# Minibinder mutations against a Burkholderiales discoidin domain-containing protein

The target is a discoidin domain-containing protein from Burkholderiales, possibly represented here by a single domain.

Target sequence: MITTTLRCAALAASLLPGLALATGPVSLTDQPGVSATASSCFQSADCAAGRWSAANVFDNLAYVAGIGGNAWNAGTWASALAPAWVRVDLGRLAQIDSVVLRFTDNQGGWNGYENLYELRGSADGQAWQLLGSGALVDITGNADALTDTYQWASGAQPTLRLLEYRVVGGRHWAALDEMDVTGTAVSAVPEPGAWALMAAGLGLLGLRAQRSRLARAGR

Starting minibinder sequence: MLSEEKQEILKDFLGQFEQIAKGFEKVRSENPEGDPEFEKILISMAKNNLKDFLKAFGLPPIDLF

A model of the two together, with the target as the first chain:
């Protein structure tokens, strides 16, 4: 009983320094707890799953022409009045160092280009910040993956939880292969209640285990 | 019988032609005098969609236009 409690405390203590040591920029879209939603998805009414679902923009699987899938596709023609969008929730607040948008090459040298798009971000899902925009032009004769990259210098990084690729016009599919976000998770001060509840919960479990052992030992 | 992967490719092929038809409707509704560049892109998309479908099913290429 005491040994089990000490092992649990030692395990918890060993994890805390690891979190403190992870201070440099990392792939935020590769972390657990990332999710995505979209305005619509081709062949999928709820965008929750399938070949063209929203989550494909962070799965690190490339779109392959002729096979399909591994990308988000809106299944609609976007306009300023009816935009098509995919939104990534990082699952945490973070300082953003870069965003890489990778476009599909699903048209044999064409891809999701020739669209007007905006990249938008939010810390809370209510106030949105324009991070950048693109007016993509068809680049015929190049079947390679195409990207747009957004970078912020030290001290200029936005602090965001949500990022949105938003197609507002153009003459091609509203689609995206990947959104790769690099940055540093913000060490949010834990809510005092959450910290207190976790500490109280762990303490109560330890005390109950200790009291149970002491009661048995008296027998 | 078609494999599950080929069934998905066939569904995508058919659905993409439906979206291309909606693209022509969009041109007509937004540009009463036409949008030749958008129509050229829609035709190119249709050709590429057919090419990719034929390749995925092991069929020889067809030059329709």
């Amino acid at each position: 009983m005491i040994t089990t409690t000490l092992r649990c405390a030692a395990l918890a203590a060993s994890l805390l320094p690891g979190l403190a040591l992870a201070t440099g920029p990392v792939s935020l879209t590769d972390q657990p707890g990332v999710s995505a939603t979209a305005s619509s998805c081709f062949q999928s009414a709820d965008c929750a799953a399938g070949r063209w679902s929203a989550a494909n923009v962070f799965d690190n699987l490339a779109y392959v022409a002729g096979i399909g899938g591994n990308a988000w596709n809106a299944g609609t023609w976007a306009s300023a009045l009816a935009p098509a969008w995919v939104r990534v929730d990082l699952g945490r607040l973070a300082q953003i160092d870069s965003v890489v948008l990778r476009f599909t090459d699903n048209q044999g040298g064409w891809n999701g280009y020739e669209n007007l798009y905006e990249l938008r971000g939010s810390a809370d899902g209510q106030a949105w910040q324009l991070l950048g925009s693109g007016a993509l032009v068809d680049i015929t004769g190049n079947a390679d993956a195409l990207t747009d990259t957004y970078q912020w210098a030290s001290g200029a990084q936005p602090t965001l939880r949500l990022l949105e690729y938003r197609v507002v016009g153009g003459r091609h599919w509203a689609a995206l292969d990947e959104m790769d976000v690099t940055g540093t998770a913000v060490s949010a001060v834990p809510e005092p209640g959450a910290w207190a509840l976790m500490a109280a919960g762990l303490g109560l479990l330890g005390l109950r285990a200790q009291r149970s052992r002491l009661a048995r030992a008296g027998r | 019988m078609l494999s599950e992967e080929k069934q998905e490719i066939l569904k995508d092929f058919l659905g993409q032609f439906e979206q291309i038809a909606k693209g022509f409707e969009k041109v007509r509704s937004e540009n009463p005098e036409g949008d030749p560049e958008f129509e050229k892109i829609l035709i190119s998309m249709a050709k590429n969609n057919l090419k990719d479908f034929l390749k995925a099913f092991g069929l020889p290429p067809i030059d329709l236009f």

Every structure and every shift in binding described here comes from computation, and none has been checked by experiment.

## Around the target's R171 and W77

The first candidate carries E37D, in the binder's second helix, and is inferior to the starting design by the score. E37 only grazes the target's R171, yet with the shorter aspartate the complex cannot be modelled reliably. So faint a contact does not explain the loss, though aspartate's weaker tendency to form helices may contribute.

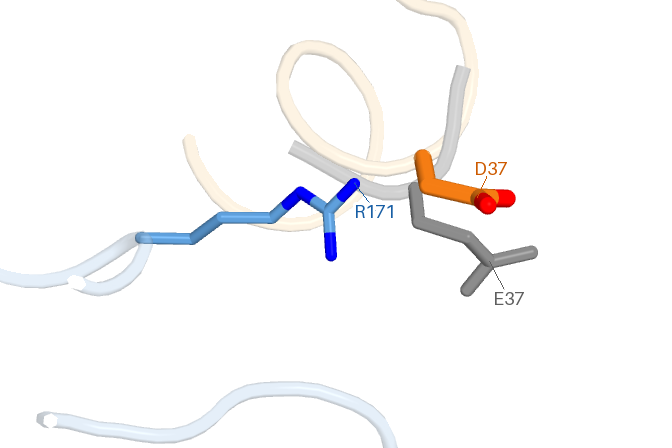
E37D beside the target's R171, with the old side chain in gray, the new one in orange and target residues in blue. In every panel, a dashed line is a polar contact in that particular model; the description keeps to bonds found in a majority of the models.

One position along, F38M is predicted to impair binding severely. The binder's F38 lies against the target's W77 and R171, while the methionine version finds no trustworthy placement. Methionine is also hydrophobic, so the result suggests that the indole and the arginine side chain need the flat face of a ring.

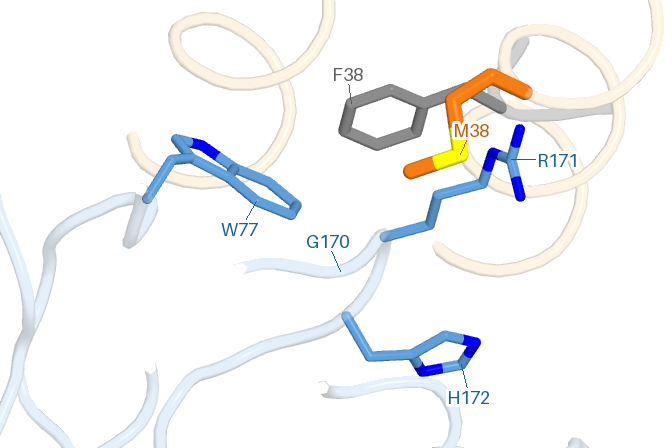
F38M, with the variant laid onto the earlier design's pose, near the target's W77, G170, R171 and H172.

A candidate combining E5D in the first helix with E37Q underperforms in silico. Binder position 5 gives up its light touch on the target's I67. Q37 rests against the target's G112 and hydrogen-bonds to its backbone, but no longer carries a negative charge near R171. The new bond does not translate into a better design, and the cost cannot be assigned to either mutation.

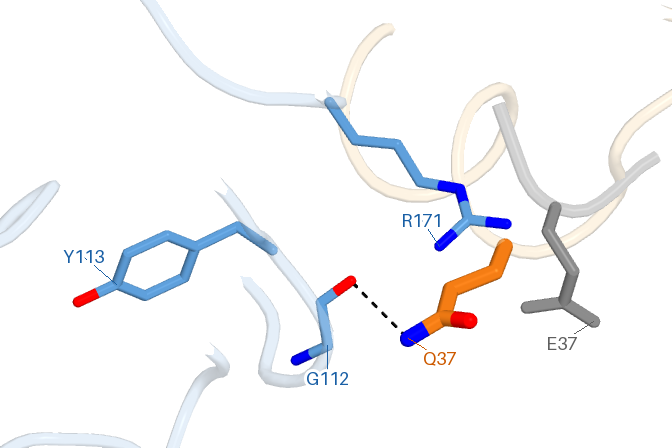
E37Q with the target's G112, Y113 and R171.

With Q19L and L42N together, predicted affinity decreases sharply. In the starting design, Q19 in the first helix sits against the target's F42, G75 and W173 and makes a backbone hydrogen bond to W77, while the binder's L42 in the second helix leans on that same tryptophan. The double mutant has no dependable pose, and this comparison alone cannot say which change is responsible.

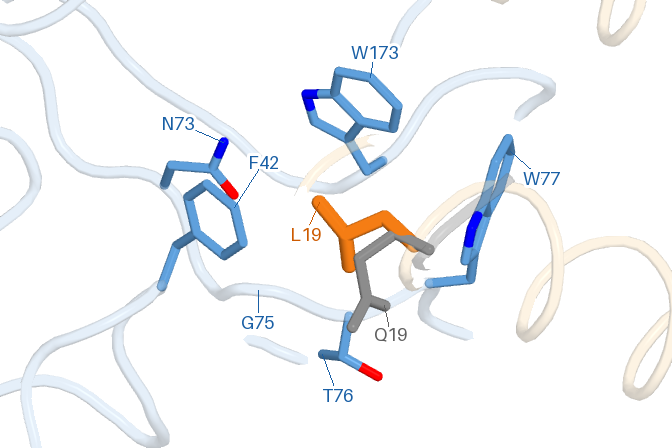
Q19L among the target's F42, G75, T76, W77 and W173.

Q19E, made alone, is strongly disfavored by the calculation. Glutamate has nearly the shape of glutamine, but the contacts with the target's F42, G75, W77 and W173 give way to an uncertain binding mode. The likely problem is charge: a carboxylate is expensive to strip of water, and these aromatic neighbours offer little compensation.

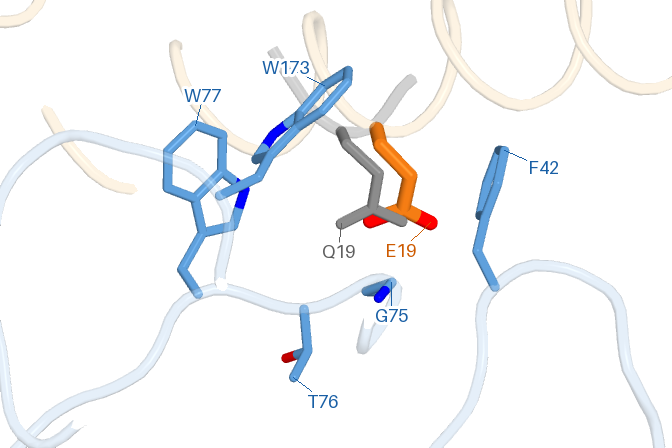
Q19E near the target's F42, G75, W77 and W173.

The F38S candidate is far inferior by the score. Serine is too small to fill the space the binder's ring occupies against the target's W77 and R171, and the modelled complex is again unreliable. Together with the methionine result, this points to a need for a broad aromatic surface.

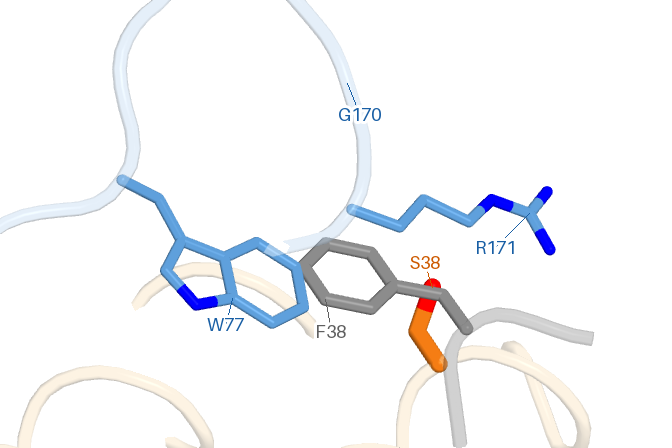
F38S beside the target's W77, G170 and R171.

K26R, in the first helix, leaves predicted affinity essentially unchanged. Like the lysine, the arginine lies along the target's W77, and it adds hydrogen bonds to the backbone of A78 and G170. Such bonds may do little more than replace bonds to water. The starting design remains the running best.

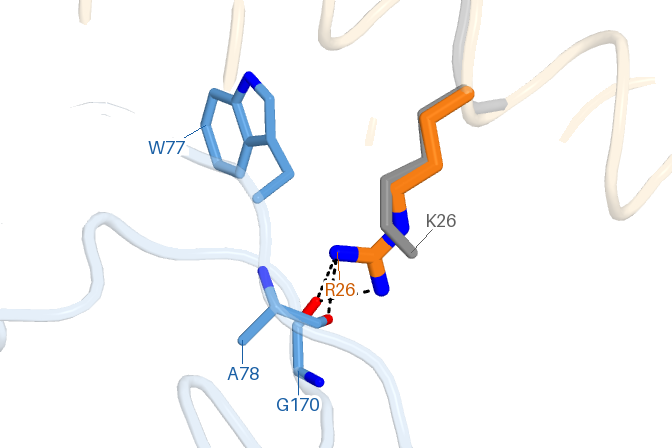
K26R with the target's W77, A78 and G170.

Pairing F38Q with N48S, both in the second helix, is predicted to impair binding heavily. The ring that meets the target's W77 and R171 is gone, N48 had only brushed the target's W110, and no convincing pose emerges. The earlier replacements of F38 make the missing ring a sufficient explanation, although the effect of N48S is not isolated.

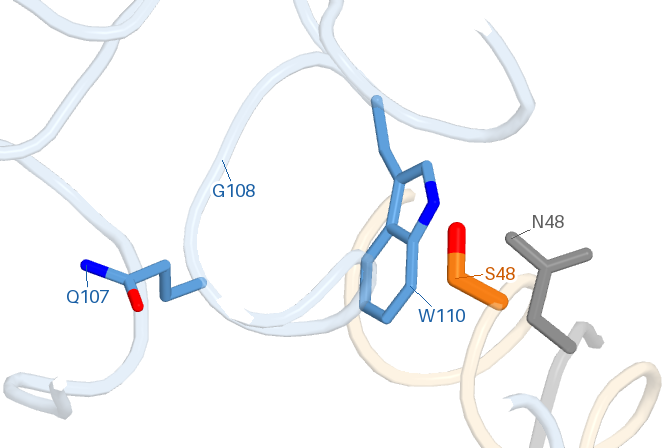
N48S near the target's Q107, G108 and W110.

F38W is disfavored by the calculation. The tryptophan still lies against the target's W77 and R171, so an aromatic replacement preserves the arrangement that the non-aromatic ones lose. The contacts do not explain why it falls behind phenylalanine in this design.

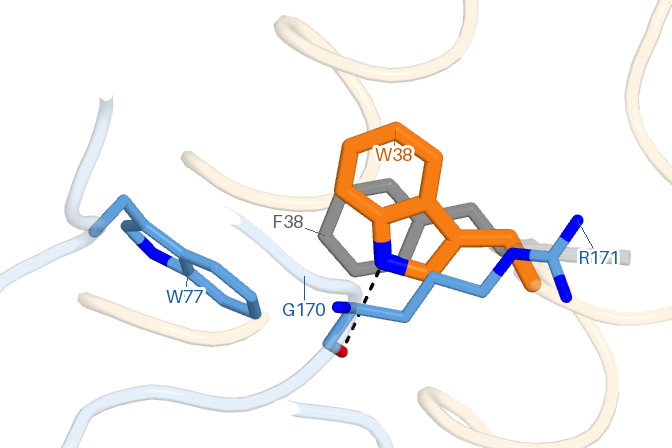
F38W against the target's W77, G170 and R171.

## The first helix against the target's F42 and W173

Q16R performs about as well as the running best in silico. Glutamine and arginine both rest on the target's F42 and W173, probably through the hydrocarbon portions of their side chains. The added positive charge finds no new partner, and the mutation is not kept.

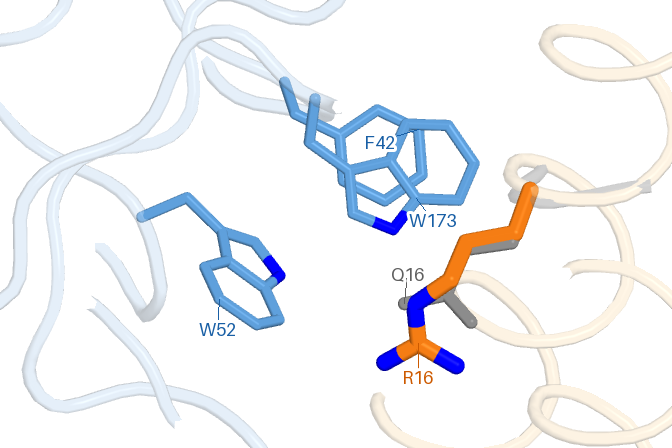
Q16R with the target's F42, W52 and W173.

When Q19L is made by itself, predicted affinity increases. Leucine keeps the contacts with the target's F42, G75 and W173, along with the backbone hydrogen bond to W77, which needs no polar side chain. Elsewhere, the binder's N48 gains a hydrogen bond to the backbone of the target's G108.

The order of leucine, then glutamine, then glutamate suggests that this aromatic site rewards a nonpolar occupant. It also implicates L42N in the earlier double mutant's large drop, plausibly because it puts a polar group against the target's W77. Q19L is carried forward in the new running best.

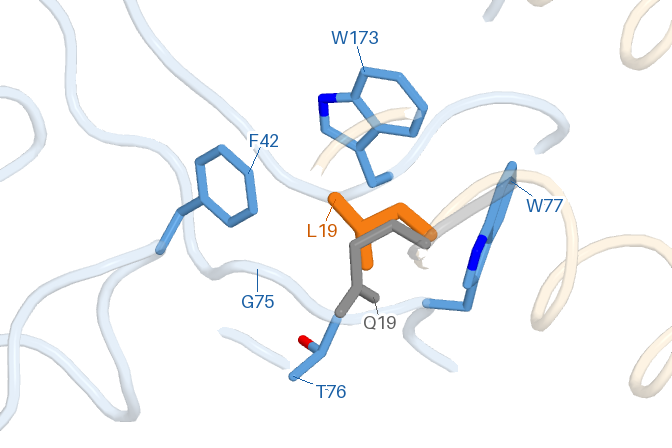
Q19L surrounded by the target's F42, G75, T76, W77 and W173.

## The second helix along the target's A65, N106 and W110 loops

The calculation is roughly indifferent to D52Q. The binder's D52 touches the target's G66, and the longer glutamine reaches A65 as well. Meanwhile, the binder's N48 loses its contact with the target's Q107 and its hydrogen bond to the G108 backbone. The gain and losses may cancel, and aspartate stays in the running best.

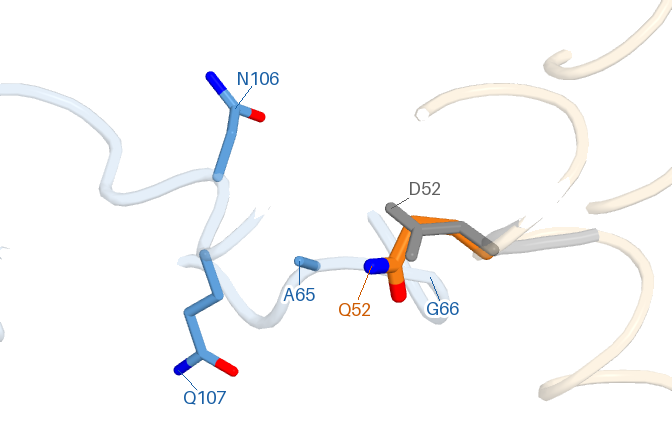
D52Q near the target's A65, G66, N106 and Q107.

The candidate with S44K and M45I outperforms the running best in silico. S44 scarcely reaches the target's W110, whereas K44 lies against N111. At binder position 45, methionine's contacts with the target's W77 and H172 become isoleucine's contacts with H172 and W173. Farther along, the binder's A56 settles onto the target's G66 and I67, while D52 leaves G66 and N48 loses its bond to G108.

A branched, less flexible side chain may suit the aromatic surface, and the helix appears to shift a little, but neither mutation can be credited alone. Both are carried forward.

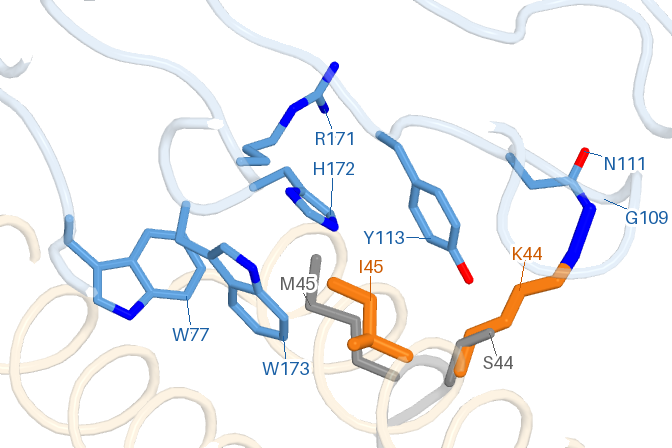
M45I and S44K with target residues including W77, N111, H172 and W173.

On this new background, D52N is predicted to improve binding. The aspartate now touches the target's A65; asparagine keeps that contact and adds a hydrogen bond to the backbone of N106. The binder's N48 also bonds to the N106 backbone, and its K51 to that of Q107.

Unlike aspartate, an amide can donate a hydrogen bond to a backbone carbonyl. Glutamine brought no such benefit, so length may matter too, although it was tested on an earlier background. D52N joins the running best.

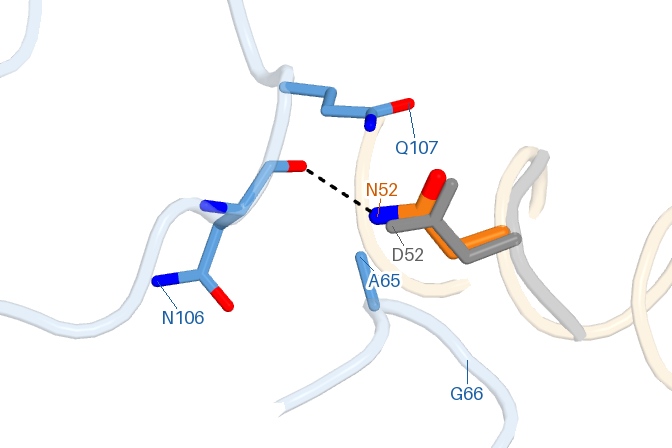
D52N beside the target's A65, G66, N106 and Q107.

I45V combined with N52I underperforms by a wide margin in silico. In the running best, I45 nestles among the target's W110, Y113, H172 and W173, and the smaller valine loses Y113 and H172. I52 touches the target's A65 and G66, but its side chain cannot hydrogen-bond to N106. The binder's K51 also loses its bond to Q107, and A56 parts from I67. Poorer filling and lost polar contacts may both contribute, in unknown shares.

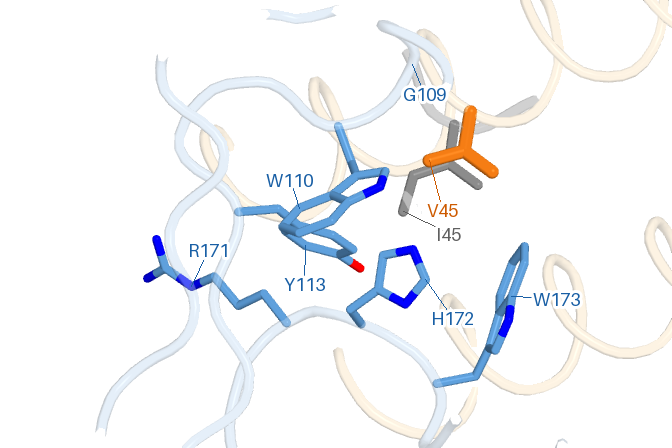
I45V among the target's W110, Y113, R171, H172 and W173.

## The flanks of the target's W77 and R171

F38W, applied to the current running best, is about level with it by the score. Either ring meets the target's W77 and R171. The same mutation was disfavored in the starting design, so its cost seems to depend on the rest of the interface. Phenylalanine is retained.

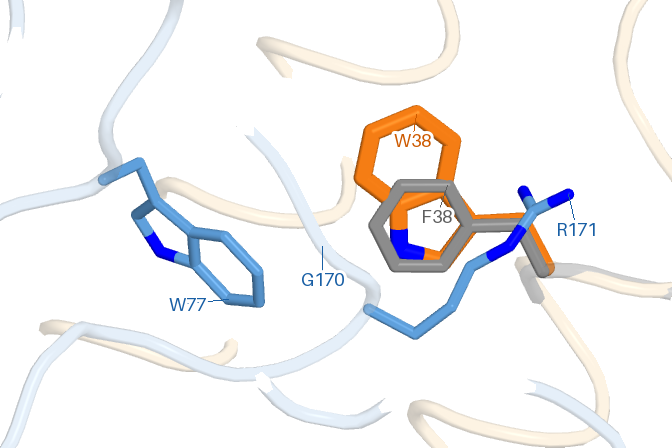
F38W with the target's W77, G170 and R171.

With G23E, in the first helix, predicted affinity decreases steeply. The glycine only skims the target's W77, and the glutamate presses against it. The binder's L19 loses its backbone hydrogen bond to W77, K26 loses contact with that ring, and the more distant K51 loses its bond to the target's Q107. Glycine's lack of a side chain probably lets the helix approach closely, and a bulky, charged replacement disturbs that fit.

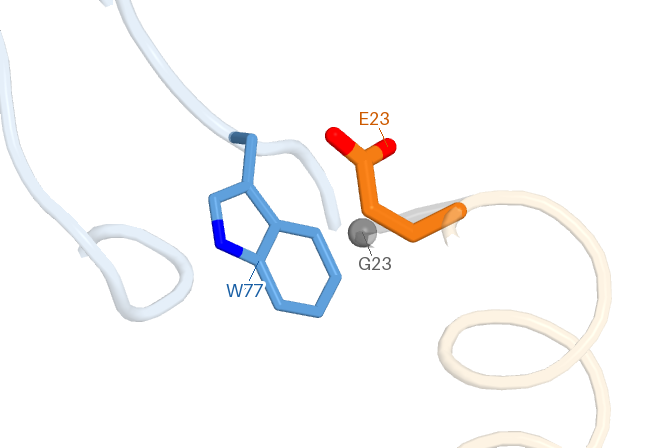
G23E next to the target's W77.

A candidate carrying I41F and N52M in the second helix is inferior by the score. I41 touches the target's R171, and phenylalanine extends this to G112, Y113 and I139. M52 lies against the target's A65, G66 and G109 but gives up the hydrogen bond to N106. The binder's K44 gains a bond to the I139 backbone and N48 meets the target's N111, yet the N48 bond to N106, the K51 bond to Q107 and the A56 contact with I67 all disappear.

The broader hydrophobic contact apparently fails to repay these losses, though the two mutations cannot be judged separately.

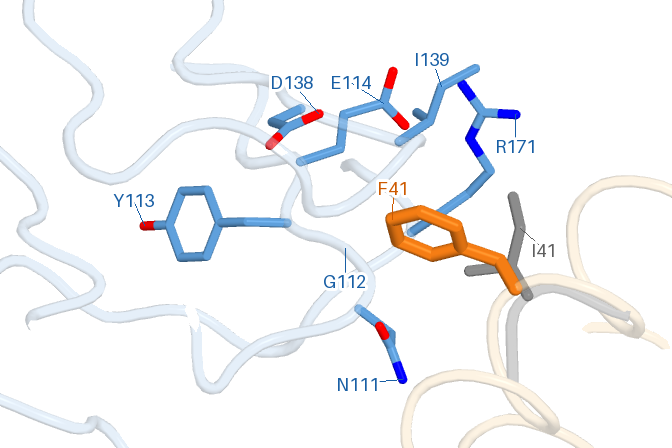
I41F near target residues including G112, Y113, I139 and R171.

## What the target wants from a binder

The best design overall carries Q19L, S44K, M45I and D52N. It is far superior to the starting design by the score, and its interface is modelled with confidence.

Final minibinder sequence: MLSEEKQEILKDFLGQFELIAKGFEKVRSENPEGDPEFEKILIKIAKNNLKNFLKAFGLPPIDLF

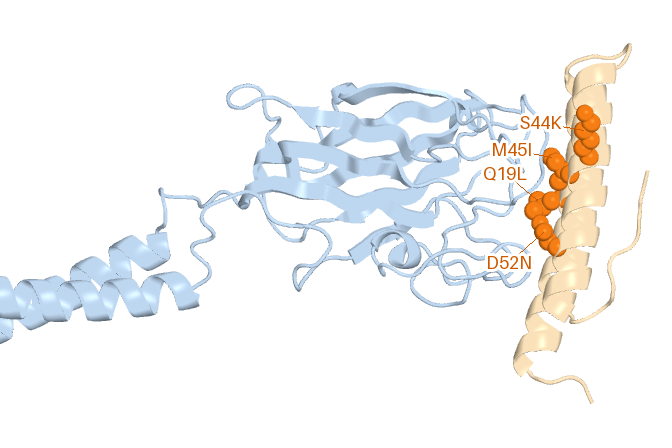
The final complex, with the target in pale blue, the binder in pale orange and side chains that differ from the start as orange spheres.

The predictions favor a binder that covers the aromatic residues of the target's loops with well-fitted nonpolar side chains. Binder position 19 does best with leucine against the target's F42 and W173. Position 38 needs an aromatic ring against W77 and R171, with phenylalanine the more consistent choice. Leucine at 42 appears to support the W77 contact, and glycine at 23 leaves room for that ring. Isoleucine at 45, favored together with lysine at 44, fills the space among the target's W110, Y113, H172 and W173.

Beside this core, the calculations favor asparagine at binder position 52, which joins N48 and K51 in hydrogen-bonding to the backbone of the target's N106 and Q107. The binder's D12 keeps a salt bridge to the target's R51 and a hydrogen bond to W52 in both the starting and final models, but its importance is untested. Positions 16 and 26 accept arginine without a predicted gain.

The predictions argue against glutamate at binder positions 19 and 23, a non-aromatic residue at 38, aspartate at 37 and, less directly, asparagine at 42. Hydrophobic replacements at 52 are also suspect, though they appear only alongside other mutations. Added contacts alone do not ensure a better predicted binder, especially when they displace the close fit at the target's W77 or the hydrogen bonds along its N106 loop.